# Designing an antibody Fv against an archaeal peptidase A2 domain protein

The target is a peptidase A2 domain-containing protein, or possibly one domain of it, from unclassified Candidatus Altiarchaeales.

Target: MSEAKMEFDYIDNVPIIRATVTNKDKEMSIYFFVDSGADITMIPISAAKRLGFTKWDNKLLFAEGVGGGKIPYFIRKVNISVGNKKFESEIACALSDDVPFLFGRKSFNGTICFNEKRKKIIFNE

Its site combines hydrophobic residues in strands and loops, two acidic loop regions and a short stretch of helix. Everything said here about structure and binding comes from computed predictions, not measurements.

Starting Fv: VH: EVQLQQSGAELVKPGASVKLSCTASGFNIPYAQMHWVKQRPEKGLEWIGRINPQTGVTKYDPKFQDKATITADTSSNTAYLQLSSLTSEDTAVYYCAGWMPIPKQYWGQGTTLTVSS VL: DIQMTQSPASLSASVGETVTITCRASGNIGNRLAWYQQKQGKSPQLLVYNANKLADGVPSRFSGSGSGTQYSLKINSLQPEDFGSYYCQHDLLGLITFGGGTKLEIK

Structure prediction before any mutation:
Amino acid sequence: MSEAKMEFDYIDNVPIIRATVTNKDKEMSIYFFVDSGADITMIPISAAKRLGFTKWDNKLLFAEGVGGGKIPYFIRKVNISVGNKKFESEIACALSDDVPFLFGRKSFNGTICFNEKRKKIIFNE
Amino acid sequence: EVQLQQSGAELVKPGASVKLSCTASGFNIPYAQMHWVKQRPEKGLEWIGRINPQTGVTKYDPKFQDKATITADTSSNTAYLQLSSLTSEDTAVYYCAGWMPIPKQYWGQGTTLTVSS
Amino acid sequence: DIQMTQSPASLSASVGETVTITCRASGNIGNRLAWYQQKQGKSPQLLVYNANKLADGVPSRFSGSGSGTQYSLKINSLQPEDFGSYYCQHDLLGLITFGGGTKLEIK
Repeated sequence: MSEAKMEFDYIDNVPIIRATVTNKDKEMSIYFFVDSGADITMIPISAAKRLGFTKWDNKLLFAEGVGGGKIPYFIRKVNISVGNKKFESEIACALSDDVPFLFGRKSFNGTICFNEKRKKIIFNE
Repeated sequence: EVQLQQSGAELVKPGASVKLSCTASGFNIPYAQMHWVKQRPEKGLEWIGRINPQTGVTKYDPKFQDKATITADTSSNTAYLQLSSLTSEDTAVYYCAGWMPIPKQYWGQGTTLTVSS
Repeated sequence: DIQMTQSPASLSASVGETVTITCRASGNIGNRLAWYQQKQGKSPQLLVYNANKLADGVPSRFSGSGSGTQYSLKINSLQPEDFGSYYCQHDLLGLITFGGGTKLEIK
């Protein structure tokens, strides 16, 4: 029995997972694109606000969006549930709704494998 | 196979409203941003706006702000474009498109709208 | 408000020729430019994104280039299936604007 291994089929031949993101008593079920090129998991501002992140200071970070441009964001800690696993993660809350939902590699302390032949995403701790 | 199936051609009178539909099969619209594009031969492609179905948040080109309303229904996997106060300038083909967070796009076949008295 | 000027509006060429289509922005768009192909009676299809990256399945005879305010789409060794209309498009701050289009016809 391998508790450390999770496999998810690709959705529409794309590496998309469904995850539950929780902050205190607020939660949201989200379809994330699992992006091997993304360091940090990112959500748009409307999703951040639904999770209760409605105030932030001026210490913003900046990311480059799809197609270029700078997107300001702030970092918050959340709990993420994927399949049977729960883990704490820092996520980027973008100050824009013009960003996708991206699952970044630093959210999972382990290995993420993209098996293009089997069309599976494999999480291994 | 991914498909965006748009509703059939419409012939409407000036001053009326119309609601065009775009139903996805082979993927779920929350994975994408759903866009609408207008095409008249003399003006080419014109972006109308988009919706993120996961949040319900929309964005419009300013010249369509008072003309178009974009909605999505995730339970029926359908995006909608409502056009109000129709004039002859609204006669066009209207495309829906699903733009994924990777450089992958799905386009519908287009819906012809004719506004004629 | 960024406006896109695409040239030429129409272009005639023979199979095997090389053609270049140009798109100029009224301000710097930071390589946030895409190119689309639309065959008559069909929906548009993405060819190039981020100025110079080919979308999946696009033949290598297509290439995009440019920076700042001026961008080009080059088609080497035209094939019969390449005739149709081409559009540039920028997406700056979530606003999408298409160029006026170029009709590429066989001669």

Numbering is sequential along each chain. Initially, VH CDR-H1 meets target Ile11, Asp12, Ile16 and Tyr31, CDR-H2 reaches Tyr31, Arg50, Asp97, Asp98 and Phe101, and CDR-H3 covers Val14 and Phe33. Each mutant is built on and compared with the running best.

## 1. VH F27L + P30G + V57I

VH Phe27, Pro30 and Val57 touch target Asp12, Tyr31 and Asp97, respectively. The mutant is predicted to be strongly deleterious. No reliable complex emerges, and the three substitutions cannot be judged separately.

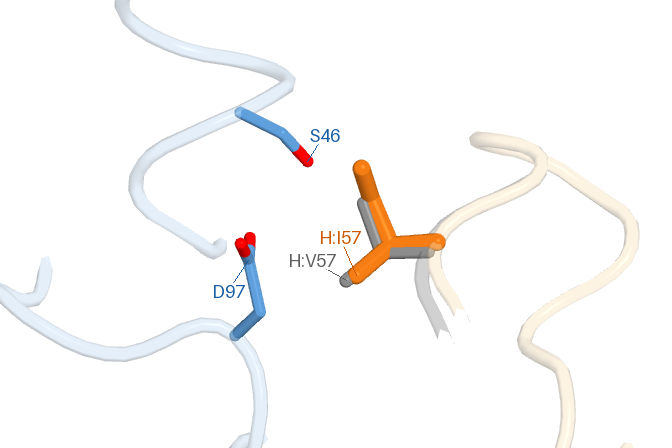
VH V57I beside target Ser46 and Asp97, with the old side chain gray, the new one orange and target residues blue. The close-ups each come from a single predicted structure, whose polar contacts are dashed; some don't hold up in repeat predictions, and the text doesn't count them.

## 2. VH Y31H

VH Tyr31 lies against target Ile11, Ile16 and Tyr31. With histidine, predicted affinity decreases. The pose becomes uncertain, but a smaller, more polar ring probably covers this hydrophobic patch less well.

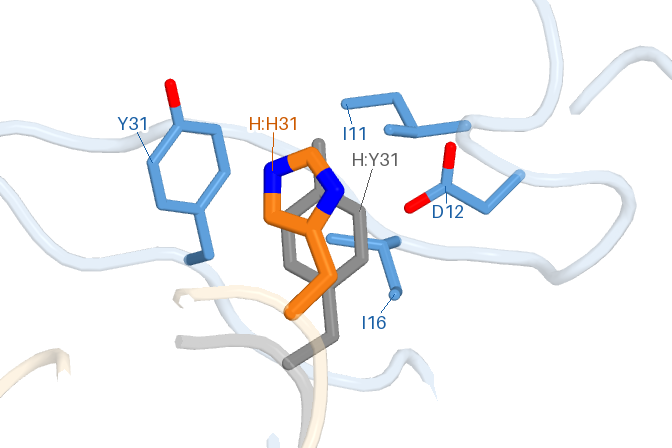
VH Y31H with target Ile11, Asp12, Ile16 and Tyr31.

## 3. VH A32L

VH Ala32 has no persistent target contact. Leucine is predicted to be beneficial and enters the running best. It makes no steady contact either, but VH Lys104 gains a salt bridge and Tyr106 a hydrogen bond to target Asp12. The extra bulk may position CDR-H3 indirectly.

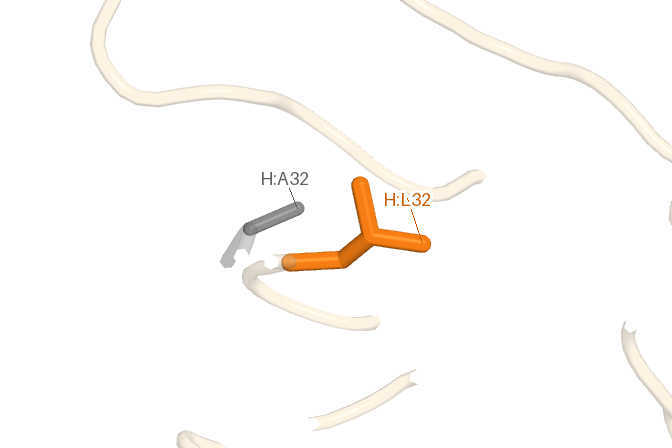
VH A32L, with no target residue near enough to draw.

## 4. VH M100Q + VL L33F

VH Met100 rests on target Val14, while VL Leu33 makes no stable contact. This mutant is predicted to bind much more weakly. Neither new residue engages the target, VH Tyr31 loses target Ile11 and Tyr31, and VL Arg32 loses target Gly67. A polar amide may suit Val14 poorly, though the VL substitution could also contribute.

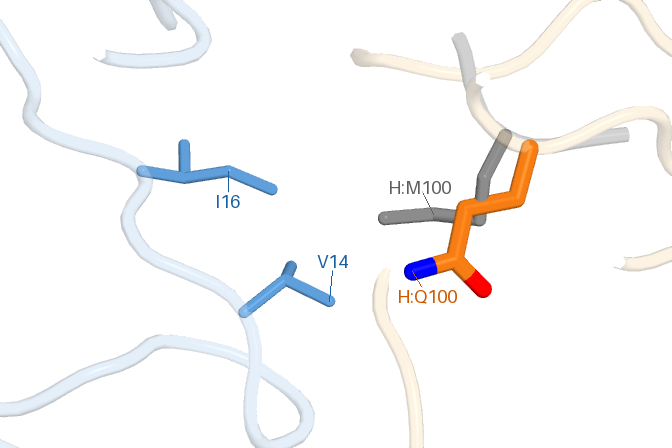
VH M100Q near target Val14 and Ile16.

## 5. VH N28L + V57A + I102P

VH Asn28 has no lasting contact, Val57 touches target Asp97, and Ile102 meets target Val14 and Phe33. Together the substitutions are predicted to boost binding, and all are carried forward.

VH Leu28 now packs against target Tyr31, Ala57 retains Asp97, and Pro102 retains Val14. VH Thr55 gains a hydrogen bond to target Ser46 and contact with Ala47. Added hydrophobic cover, extra room beside the helix or a stiffer CDR-H3 could each help.

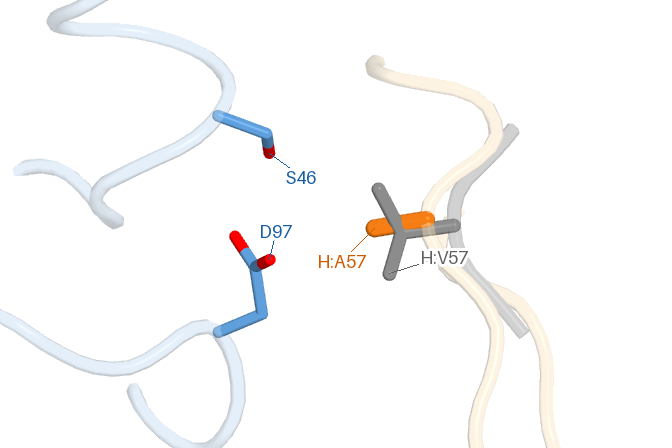
VH V57A beside target Ser46 and Asp97.

## 6. VH Y106D + VL G94R

VH Tyr106 hydrogen-bonds to target Asp12, and VL Gly94 grazes target Asp98. Predicted affinity decreases sharply. VL Arg94 reaches Asp98, but VH Asp106 holds nothing, and VH Leu28 and Tyr31 lose hydrophobic contacts. Repulsion from target Asp12 is one plausible cause.

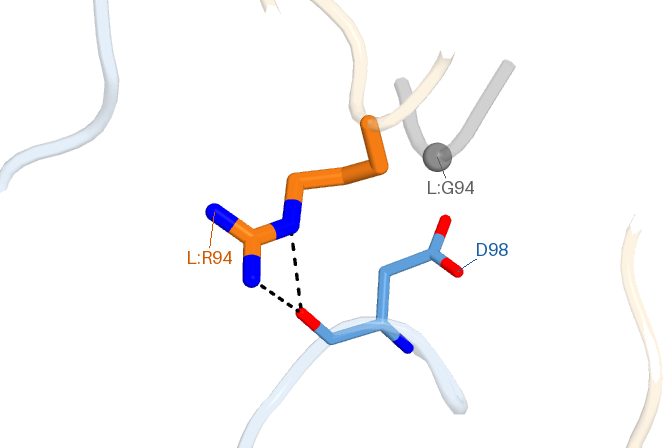
VL G94R next to target Asp98.

## 7. VH F27D

VH Phe27 now only brushes target Ile11. Aspartate makes the Fv far less likely to bind, by the model. It has no steady contact, and VH Leu28 leaves target Tyr31. The phenyl ring may support the shape of CDR-H1, making it more important than its slight contact suggests.

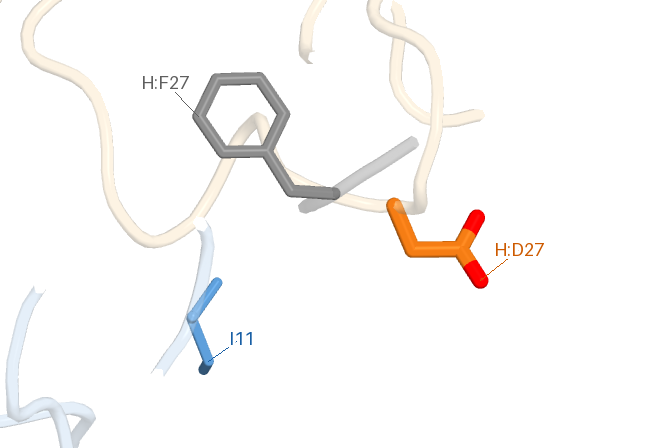
VH F27D near target Ile11.

## 8. VH P102K + VL N50V

VH Pro102 sits on target Val14, and VL Asn50 skims target Val66 and Gly67. The pair is predicted to diminish binding. VL Val50 packs against Gly67, but VH Lys102 loses Val14, and VH Lys104 loses its hydrogen bond to the target Asp12 backbone. A flexible, charged residue may fit this nonpolar spot poorly.

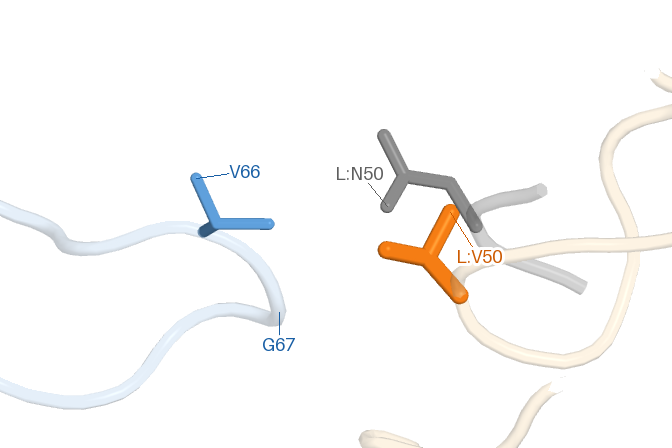
VL N50V with target Val66 and Gly67.

## 9. VH P101Q + VL G94R

VH Pro101 nestles against target Phe33 and Pro100, while VL Gly94 lightly touches target Asp98. The predicted effect is strongly deleterious. VH Gln101 merely grazes target Leu102, and VL Arg94 hardly meets Asp98. VH Gln54 gains target Ile30, but Thr55 loses its Ser46 hydrogen bond. Lost proline packing may matter, although both mutants containing G94R fare badly.

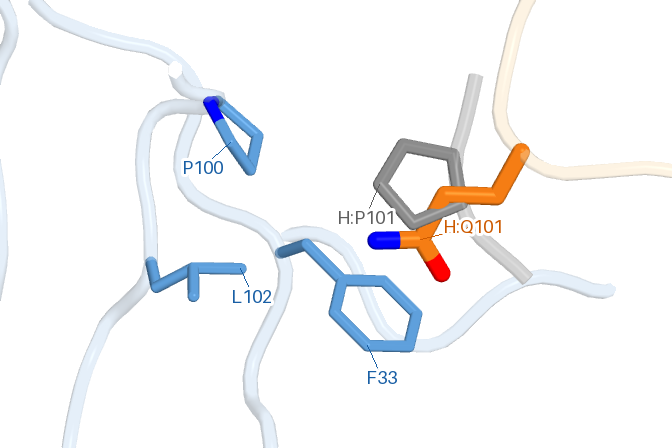
VH P101Q among target Phe33, Pro100 and Leu102.

## 10. VH K104Y

VH Lys104 holds target Asp12 through a salt bridge and a hydrogen bond to its backbone. With tyrosine, the Fv is predicted to bind far more weakly. The model finds no dependable pose, plausibly because a neutral ring cannot replace the charge pairing.

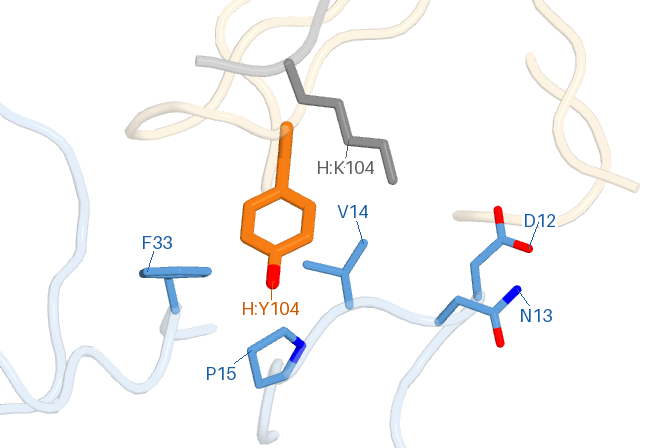
VH K104Y with target Asp12, Asn13, Val14, Pro15 and Phe33.

## 11. VH F27W + T55I

VH Phe27 grazes target Ile11. VH Thr55 hydrogen-bonds to target Ser46, touches Ala47 and Phe101, and bonds to Arg50 through its backbone. Predicted affinity decreases steeply.

VH Trp27 packs against Ile11, and Ile55 spreads over target Pro44, Ser46, Ala47, Arg50 and Asp97. However, the Ser46 hydrogen bond disappears, and VH Leu28 loses target Tyr31. Broader contact apparently does not compensate.

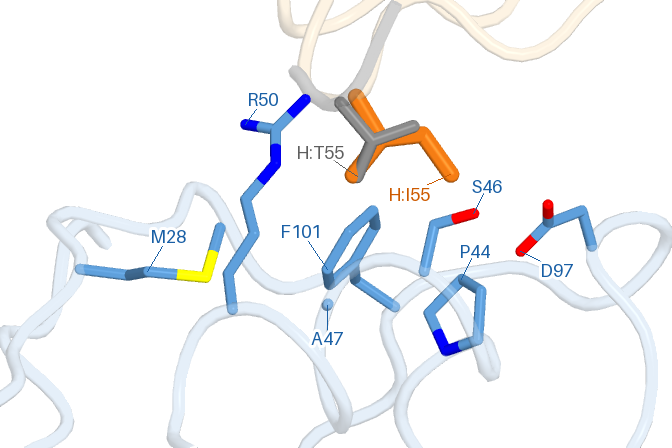
VH T55I with target Met28, Pro44, Ser46, Ala47, Arg50, Asp97 and Phe101.

## 12. VH L28Y + VL R32W

VH Leu28 contacts target Tyr31, and VL Arg32 lies along target Val66 and Gly67. The mutant is much less likely to bind, by the model. Its placement is unresolved, and either bulky ring might crowd the interface.

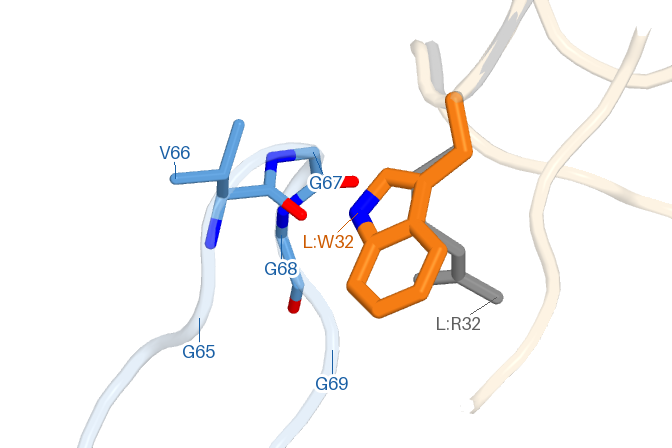
VL R32W, laid onto the earlier design's pose, beside target Gly65, Val66 and Gly67 to Gly69.

## 13. VH P30F + T55W + P102M

VH Pro30 touches target Tyr31, Thr55 bonds to target Ser46 and Arg50, and Pro102 covers target Val14. These substitutions are predicted to diminish binding greatly. No trustworthy pose remains to explain why, though all three add bulk and tryptophan removes the threonine hydroxyl.

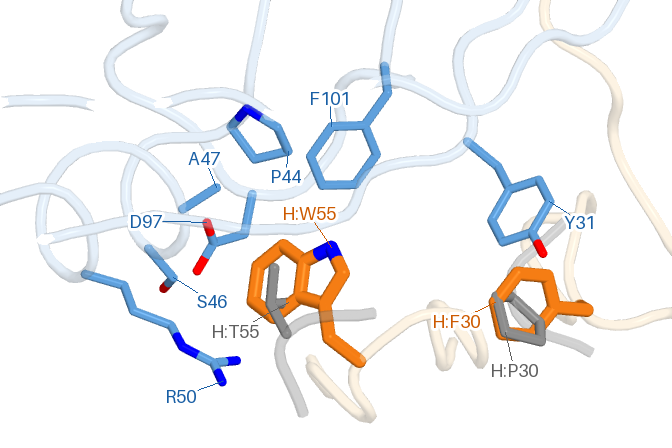
VH T55W and P30F with target Tyr31, Pro44, Ser46, Ala47, Arg50, Asp97 and Phe101.

## 14. VH R50S + A57D + VL G94L

VH Arg50 forms a salt bridge with target Asp98 and a hydrogen bond to the Asp97 backbone. VH Ala57 touches Asp97, and VL Gly94 brushes Asp98. The combination is predicted to be highly deleterious. The complex cannot be placed reliably, but removing a positive charge and adding a negative one probably suits this acidic loop badly.

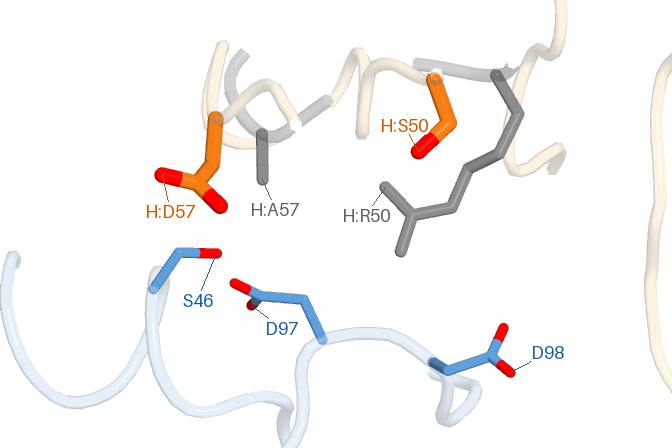
VH A57D and R50S with target Ser46, Asp97 and Asp98.

## 15. VH L28I

VH Leu28 leans on target Tyr31. The isoleucine mutant is predicted to bind more weakly. Ile28 keeps Tyr31 and adds target Ile11, so the contacts do not explain the decline. Branching nearer the backbone may strain the loop.

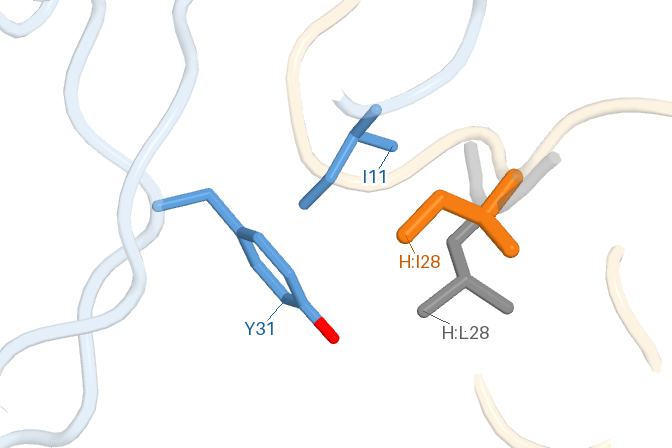
VH L28I with target Ile11 and Tyr31.

## 16. VH N52Q + VL L93N

VH Asn52 has only marginal contact with target Phe101, as does VL Leu93 with target Asp98. Predicted affinity increases, and both substitutions join the running best. VH Gln52 hydrogen-bonds to the target Asp97 backbone, while VL Asn93 stays peripheral and VH Thr55 loses target Phe101. Glutamine's longer reach is a likely explanation, though it is not tested alone.

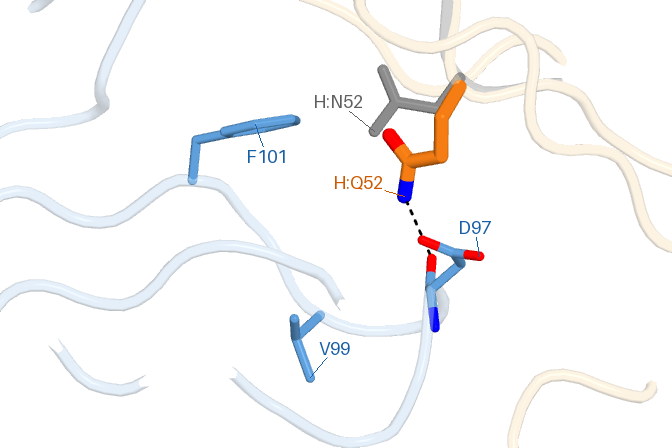
VH N52Q with target Asp97, Val99 and Phe101.

## 17. VH P30D + VL N93G

VH Pro30 rests against target Tyr31, and VL Asn93 skims target Asp98. The pair is predicted to be neutral and is not carried forward. VH Asp30 still meets Tyr31, and VL Gly93 remains marginal, suggesting some tolerance at both positions.

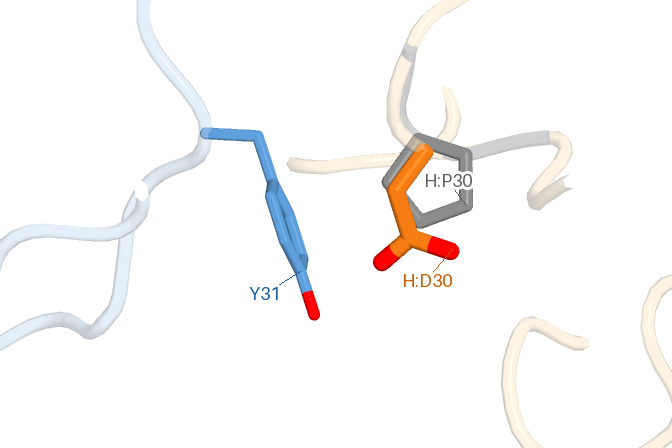
VH P30D beside target Tyr31.

## The final design

Mutant 16 is the overall best, carrying VH N28L + A32L + N52Q + V57A + I102P and VL L93N. It is predicted to bind much more tightly than the start, with a confidently modelled interface.

Final Fv: VH: EVQLQQSGAELVKPGASVKLSCTASGFLIPYLQMHWVKQRPEKGLEWIGRIQPQTGATKYDPKFQDKATITADTSSNTAYLQLSSLTSEDTAVYYCAGWMPPPKQYWGQGTTLTVSS VL: DIQMTQSPASLSASVGETVTITCRASGNIGNRLAWYQQKQGKSPQLLVYNANKLADGVPSRFSGSGSGTQYSLKINSLQPEDFGSYYCQHDLNGLITFGGGTKLEIK

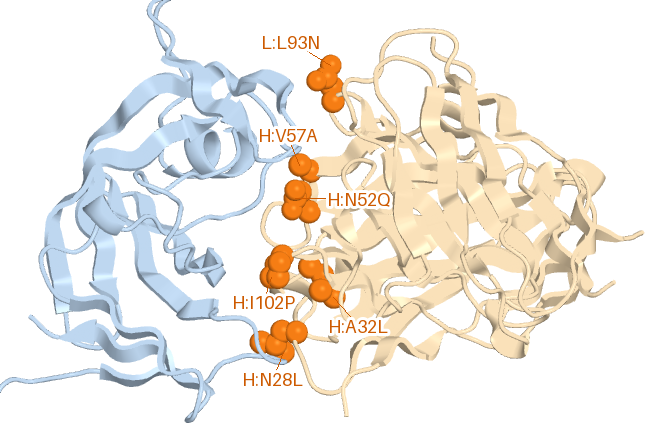
The final complex, with the target pale blue, the binder pale orange and side chains that differ from the start as orange spheres.

## What this target wants

The predictions favor an interface carried by VH, with nonpolar cover on the hydrophobic patches. VH Tyr31 covers target Ile11, Ile16 and Tyr31, helped at Tyr31 by VH Leu28. VH Met100, Pro101 and Pro102 cover target Val14, Phe33 and Pro100. VH Phe27 and Leu32 appear to provide indirect support.

At the acidic loops, they favor positive charges and hydrogen-bond donors: VH Lys104 and Tyr106 for target Asp12, VH Arg50 and Lys59 for Asp98, and VH Gln52 for the Asp97 backbone. Near the helix, they favor a small hydroxyl-bearing residue, VH Thr55, for target Ser46, with compact VH Ala57 nearby.

The predictions disfavor VH F27D, Y31H, L28I and K104Y individually. Combined substitutions suggest, less certainly, avoiding acids facing the target's aspartates, polar residues at VH 100 to 102, and extra bulk at VH 55 or VL 94.